# Designing a minibinder against a Brumimicrobium histidine kinase/HSP90-like ATPase domain

This site posed a mixed chemical problem: exposed leucines and a tyrosine lay between a cluster of positive charges and a glycine-rich turn. A binder had to cover nonpolar surface while accommodating both charged side chains and bare backbone. The target was a histidine kinase/HSP90-like ATPase domain-containing protein from Brumimicrobium, possibly just one domain of it.

Target sequence: MNRSNETQIDAHSIYNELNKEFTEFGSKKLIMSHFGEFSQDLVNSLSEGLELILDEKGVPRIVIKRMFSVMIEGLQNIRLHGIKNKGNRQLGHVMIAEKNGSYSVSFGNIIDEDGELILVKYLTKLNKMDLSEQKEYYLNILGNGDMTSKGGAGLGFTTIALKSKSKIEFQFVDYEEDTSYLEMRVEII

Starting 64-residue minibinder: DMTIEEMITAFEVAAEHAKDSEEAEELADSLAELLIQHAKTMTEEEKEQLQALIREAFDRIDED

All structures were predicted, and every binding outcome was computed from them rather than measured.

The binder began with helices 2 and 3 against the target. Its Glu25, Glu26 and Asp29 faced the target's Lys65, Arg66 and Lys163, while its Ala32, Leu35, Ile36, Ile54 and Phe58 covered the target's Tyr138, Leu139, Leu142 and Leu155. The starting sequence served as the first lead.

## D62E

Edited by D62E, the binder was predicted to bind about as strongly as before. Asp62, on binder helix 3, had formed a salt bridge with the target's Lys135, whereas the longer glutamate found no steady partner. That bridge therefore seemed dispensable, and the current lead stayed.

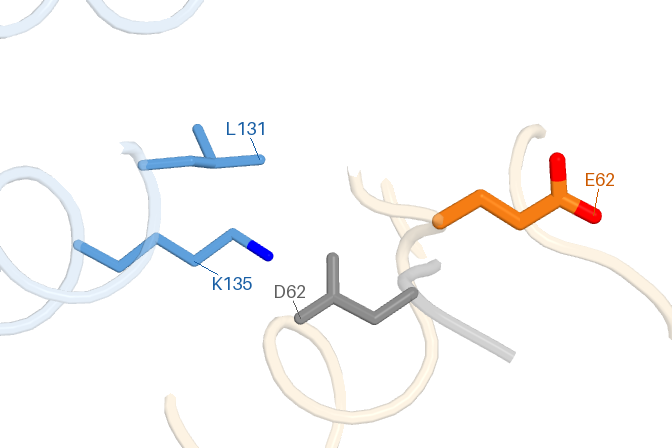
D62E near target Leu131 and Lys135, with the old side chain gray, the new one orange and target residues blue. The close-ups each come from a single predicted structure, whose polar contacts are dashed; a bond that most other predictions lack is treated as absent in the text.

## E25K+K47S+F58Q

For the E25K+K47S+F58Q variant, predicted binding was far worse, and it was dropped. No reliable bound arrangement emerged. In the current lead, binder Glu25 had paired with target Arg66 and Lys163, Phe58 had rested on target Lys135, Tyr138 and Leu139, and Lys47 had only grazed target Gly143. Reversing a charge and replacing an aromatic ring with a polar amide were both plausible causes, but could not be separated.

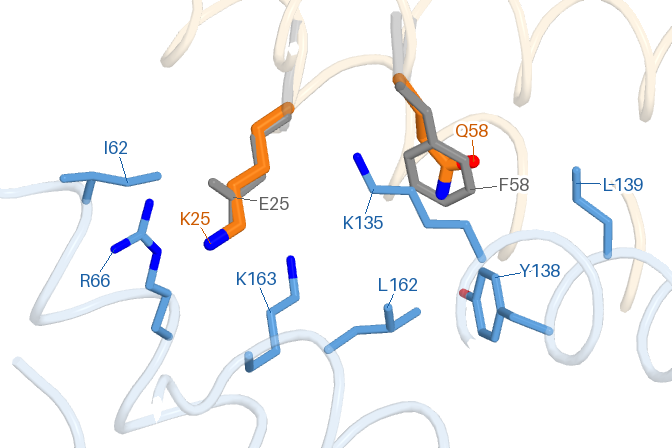
F58Q and E25K laid onto the earlier design's pose, with target Ile62, Arg66, Lys135, Tyr138, Leu139, Leu162 and Lys163.

## I36F

I36F probably improved binding, according to the model, and became the current lead. On binder helix 2, Ile36 had touched the target's Leu142 and Leu155. Phenylalanine kept both and reached Gly145 and Met147 in the adjoining target loop, suggesting that a broad ring covered this surface more fully. Binder Leu35 and Ala39 also settled against target Gly143, and Glu22 against target Arg61, although Phe58 drew away from target Leu139.

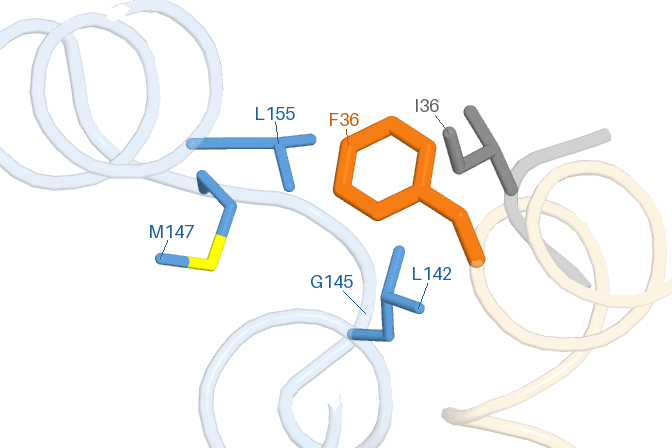
I36F with target Leu142, Gly145, Met147 and Leu155.

## A10L+A24M

When it came to A10L+A24M, modelled binding got far worse, with no dependable placement on the target. Neither alanine, on binder helices 1 and 2 respectively, had made a steady target contact, so the contacts offered no explanation. Larger side chains may have disturbed the binder's own helix packing. Neither mutation was kept.

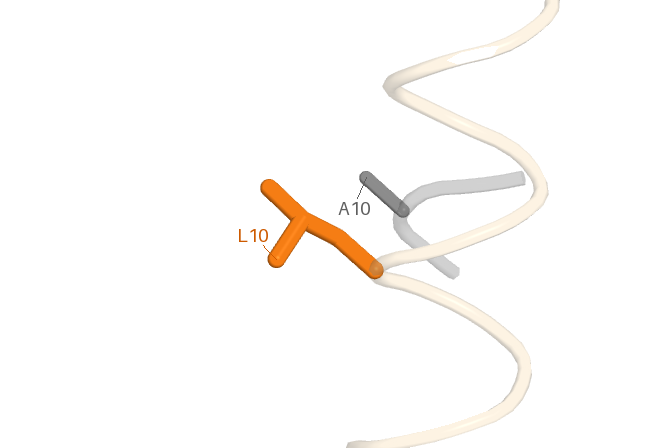
A10L laid onto the earlier design's pose, with no target residue close enough to draw.

## Q51A

With Q51A introduced, the computed verdict was essentially no change. Gln51, on binder helix 3, had hydrogen-bonded to the backbone of target Leu139. Alanine gave up that bond but still leaned on the leucine, while binder Phe36 slipped off target Gly145. The exposed hydrogen bond apparently added little, and the current lead stood.

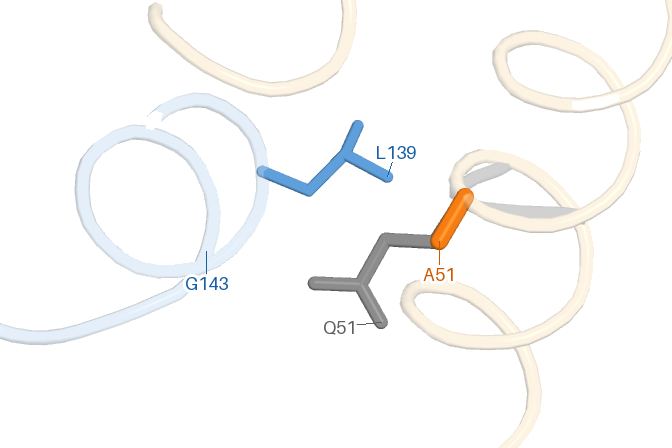
Q51A with target Leu139 and Gly143.

## F36L+A39W

When F36L+A39W was applied, the predicted interaction weakened, and the design was set aside. Binder Leu36 held target Leu142, Met147 and Leu155 but missed Gly145, which the bulky Trp39 now touched in place of Gly143. Target Gly143 also lost its contact with binder Leu35 and a backbone hydrogen bond from binder Lys47. The tryptophan may have pushed the helix off this turn, though the missing ring at position 36 could also have mattered.

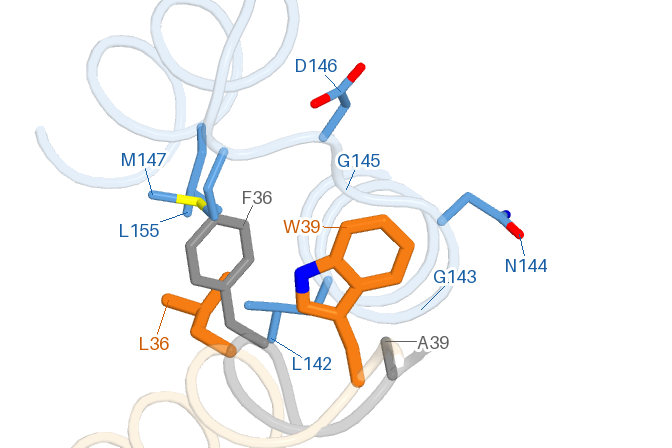
F36L and A39W with target Leu142, the Gly143 to Met147 stretch and Leu155.

## S21A+Q51K+F58W

Carrying S21A+Q51K+F58W, the binder was expected to bind more strongly, and it became the current lead. Trp58, on binder helix 3, spanned target Lys135, Tyr138 and Leu139, regaining the leucine that phenylalanine had left. Binder Lys51 lay against that same leucine without glutamine's hydrogen bond, and Ala21, like the serine before it, only brushed target Ile62. The larger ring was an appealing explanation, but the gain belonged to the three mutations together.

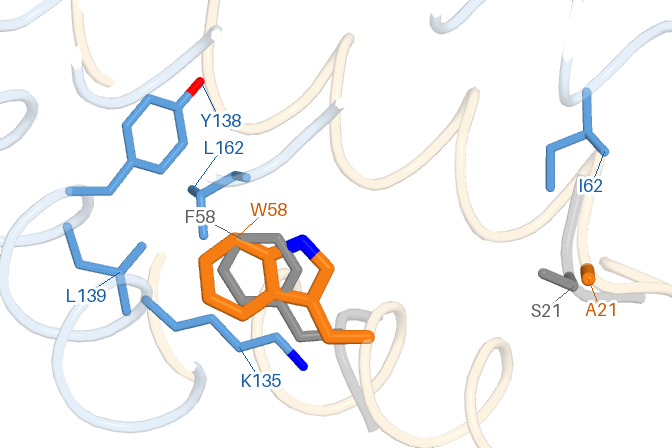
F58W and S21A with target Ile62, Lys135, Tyr138, Leu139 and Leu162.

## R55S

The R55S variant bound worse in the prediction and was not kept. Arg55, on binder helix 3, had done two jobs, forming a salt bridge with target Glu136 and lying along target Leu139. Serine lost the bridge and scarcely reached the leucine. This position appeared to benefit from length, positive charge or both.

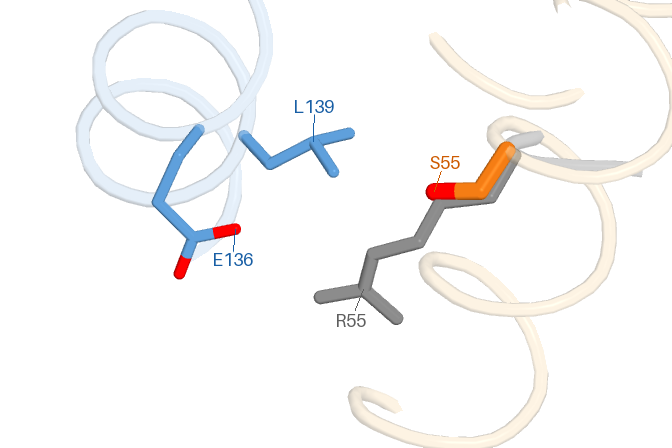
R55S with target Glu136 and Leu139.

## E26D

E26D probably made no difference to computed binding, so the current lead remained. On binder helix 2, aspartate preserved the salt bridge to target Lys65 but lost glutamate's additional packing against it. Either acid seemed adequate opposite such a flexible lysine.

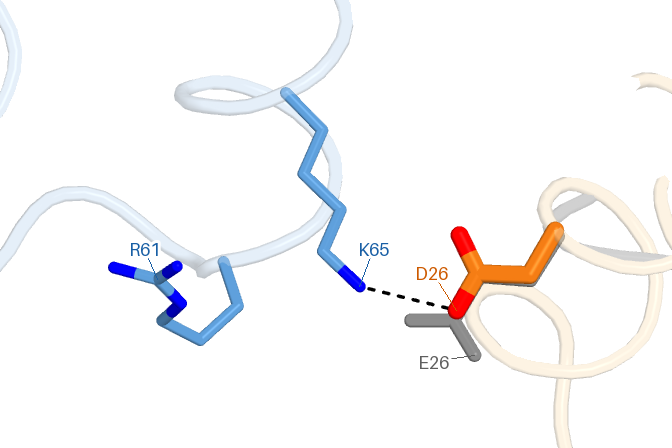
E26D with target Arg61 and Lys65.

## E25K+E26G

As for E25K+E26G, predicted binding got far worse, and the pair was discarded. Binder Glu25 had lain against target Ile62 and Arg66, bridging to Arg66 and Lys163. The lysine instead rested on target Lys65 and brought its positive charge close to Lys163. Binder Gly26 abandoned the bridge to target Lys65, and glycine also tends to destabilize helices. Repulsion and lost charge pairing were likely causes, though neither mutation was tested alone.

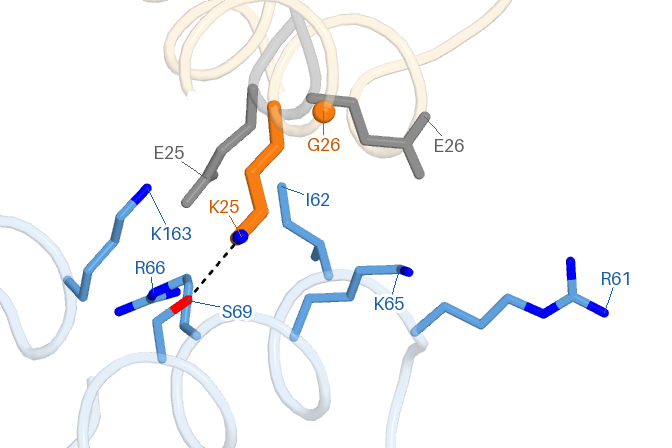
E25K and E26G with target Arg61, Ile62, Lys65, Arg66, Ser69 and Lys163.

## D62E in the Trp58 background

When D62E was introduced into the current lead, the modelled verdict was little or no change. This time binder Glu62 retained the salt bridge to target Lys135. Having been neutral both with and without that bridge, the mutation suggested a tolerant position. Asp62 stayed.

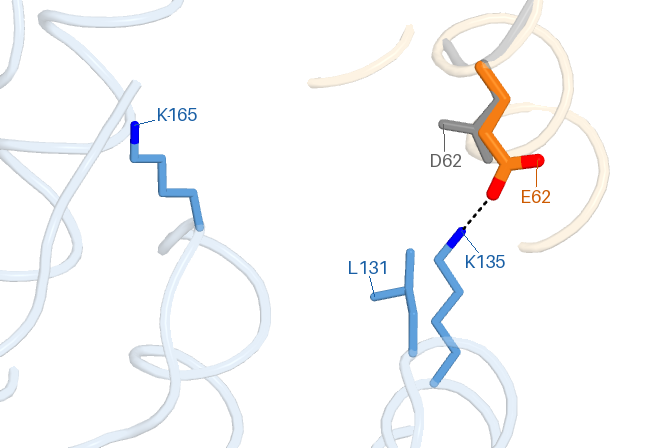
D62E with target Leu131, Lys135 and Lys165.

## F36L+R55M

With F36L+R55M applied, the predicted hold on the target weakened, and neither mutation was carried forward. Binder Leu36 touched target Leu142 and Leu155, just as phenylalanine had in the current lead. Binder Met55 still covered target Leu139 but could not pair with Glu136. Together with R55S, this pointed toward a role for arginine's charge, although the smaller side chain at position 36 may have contributed.

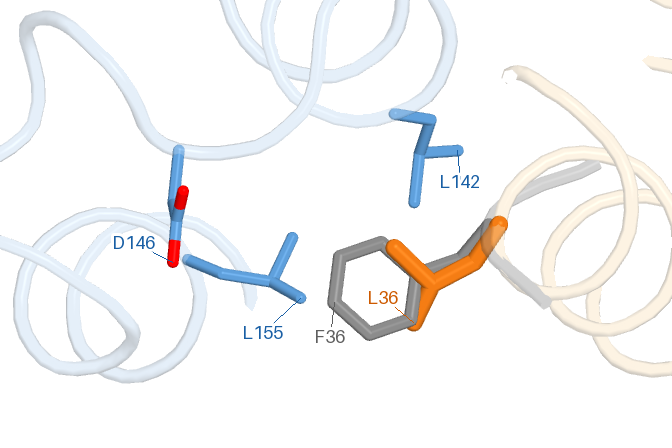
F36L with target Leu142, Asp146 and Leu155.

## I54W+I61D

Edited by I54W+I61D, the binder was predicted to bind less strongly despite making new contacts. On binder helix 3, Trp54 extended from target Leu139 to Lys135, Tyr138 and Leu162. Asp61 formed a salt bridge with target Arg66, which isoleucine had barely reached, and binder Asp59 paired with target Lys135.

However, binder Trp58 shifted from target Tyr138 to Leu162, Phe36 left target Leu155, and Glu25 moved its packing from target Arg66 to Lys163. The two tryptophans may have competed for one surface, or the aspartate may have been costly to bury. The current lead was retained.

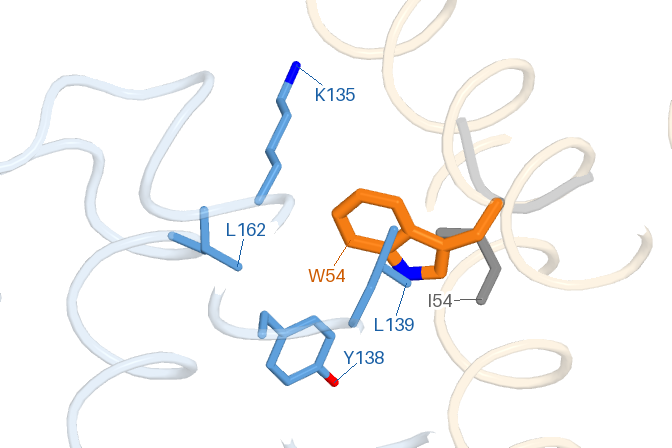
I54W with target Lys135, Tyr138, Leu139 and Leu162.

## A15V+D64Q

For the A15V+D64Q variant, computed binding was better, making it the current lead. Neither binder position 15, in helix 1, nor position 64, at the C-terminus, touched the target steadily before or after. The contacts did not explain the gain, and an effect on the binder's fold or overall charge remained conjecture.

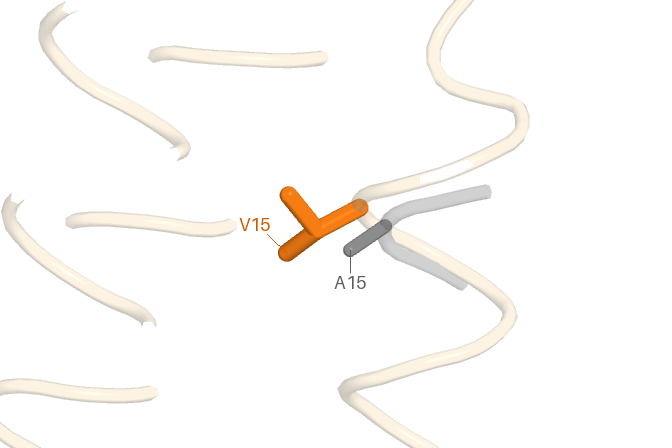
A15V, with no target residue close enough to draw.

## W58M

W58M probably impaired binding in the model, so tryptophan stayed. Binder Met58 kept target Lys135 and Tyr138 but exchanged Leu139 for Leu162, and binder Glu22 lost target Arg61. New contacts from binder Ala32, Asp59 and Asp62, to target Leu142, Lys135 and Lys165 respectively, did not compensate. This single mutation supported the idea that a broad ring suited the patch better than a flexible chain.

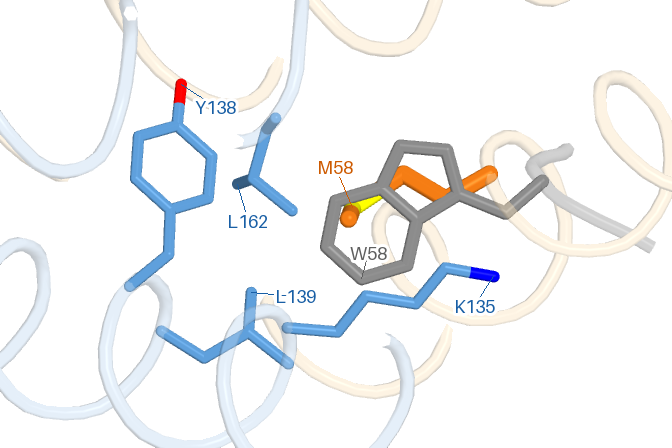
W58M with target Lys135, Tyr138, Leu139 and Leu162.

## E26Y+F36Y+A39L

When it came to E26Y+F36Y+A39L, predicted binding got worse, and the current lead stood. Binder Tyr26 lost the salt bridge to target Lys65 and hardly touched it. Binder Tyr36 kept only target Met147, giving up Leu142, Gly145 and Leu155. Binder Leu39 still met target Gly143, but Leu35 and Lys47 no longer did. A hydroxyl among leucines, crowding at the turn and the missing acid could each have played a part.

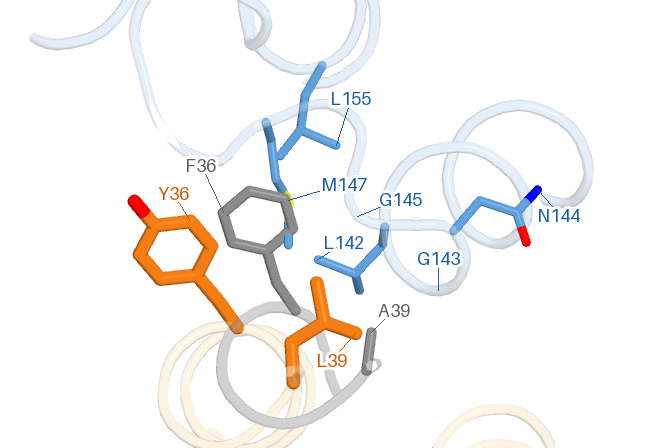
F36Y and A39L with target Leu142, Gly143, Asn144, Gly145, Met147 and Leu155.

## What this target wants from a binder

The best design combined A15V+S21A+I36F+Q51K+F58W+D64Q. It had a confidently modelled interface and was predicted to bind far better than the start.

Final sequence: DMTIEEMITAFEVAVEHAKDAEEAEELADSLAELLFQHAKTMTEEEKEQLKALIREAWDRIDEQ

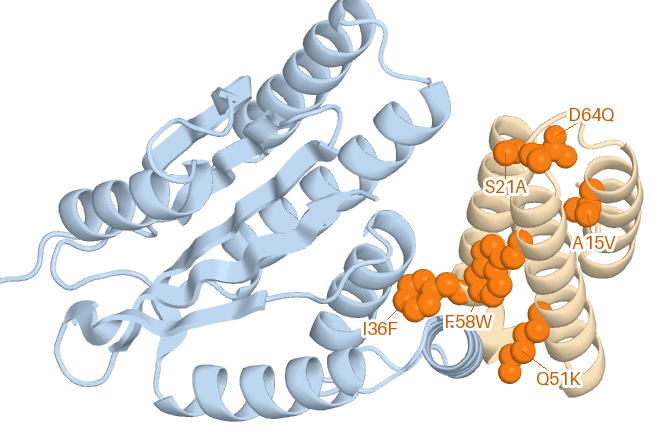
The final complex, with the target pale blue, the binder pale orange and side chains that differ from the start as orange spheres.

The predictions favored two aromatic anchors on the binder: Phe36 over target Leu142, Leu155 and the neighboring loop, and Trp58 over target Lys135, Tyr138 and Leu139. They also favored the long, positive binder Arg55, opposite target Glu136. Each of these preferences was supported by a single mutation.

Facing target Lys65, Arg66 and Lys163, the predictions favored acids on the binder: glutamate at position 25 and either acid at 26, alongside the untested Asp29. Binder positions 51 and 62 tolerated the single substitutions tried.

Evidence on what to avoid came mostly from combined mutations. Predicted binding fell in designs with lysine at binder position 25, no acid at 26, leucine or tyrosine at 36, bulk at 39 against the glycine turn, or Trp54 together with Asp61. Enlarging binder Ala10 and Ala24 together was also strongly disfavored, although neither made a steady contact with the target.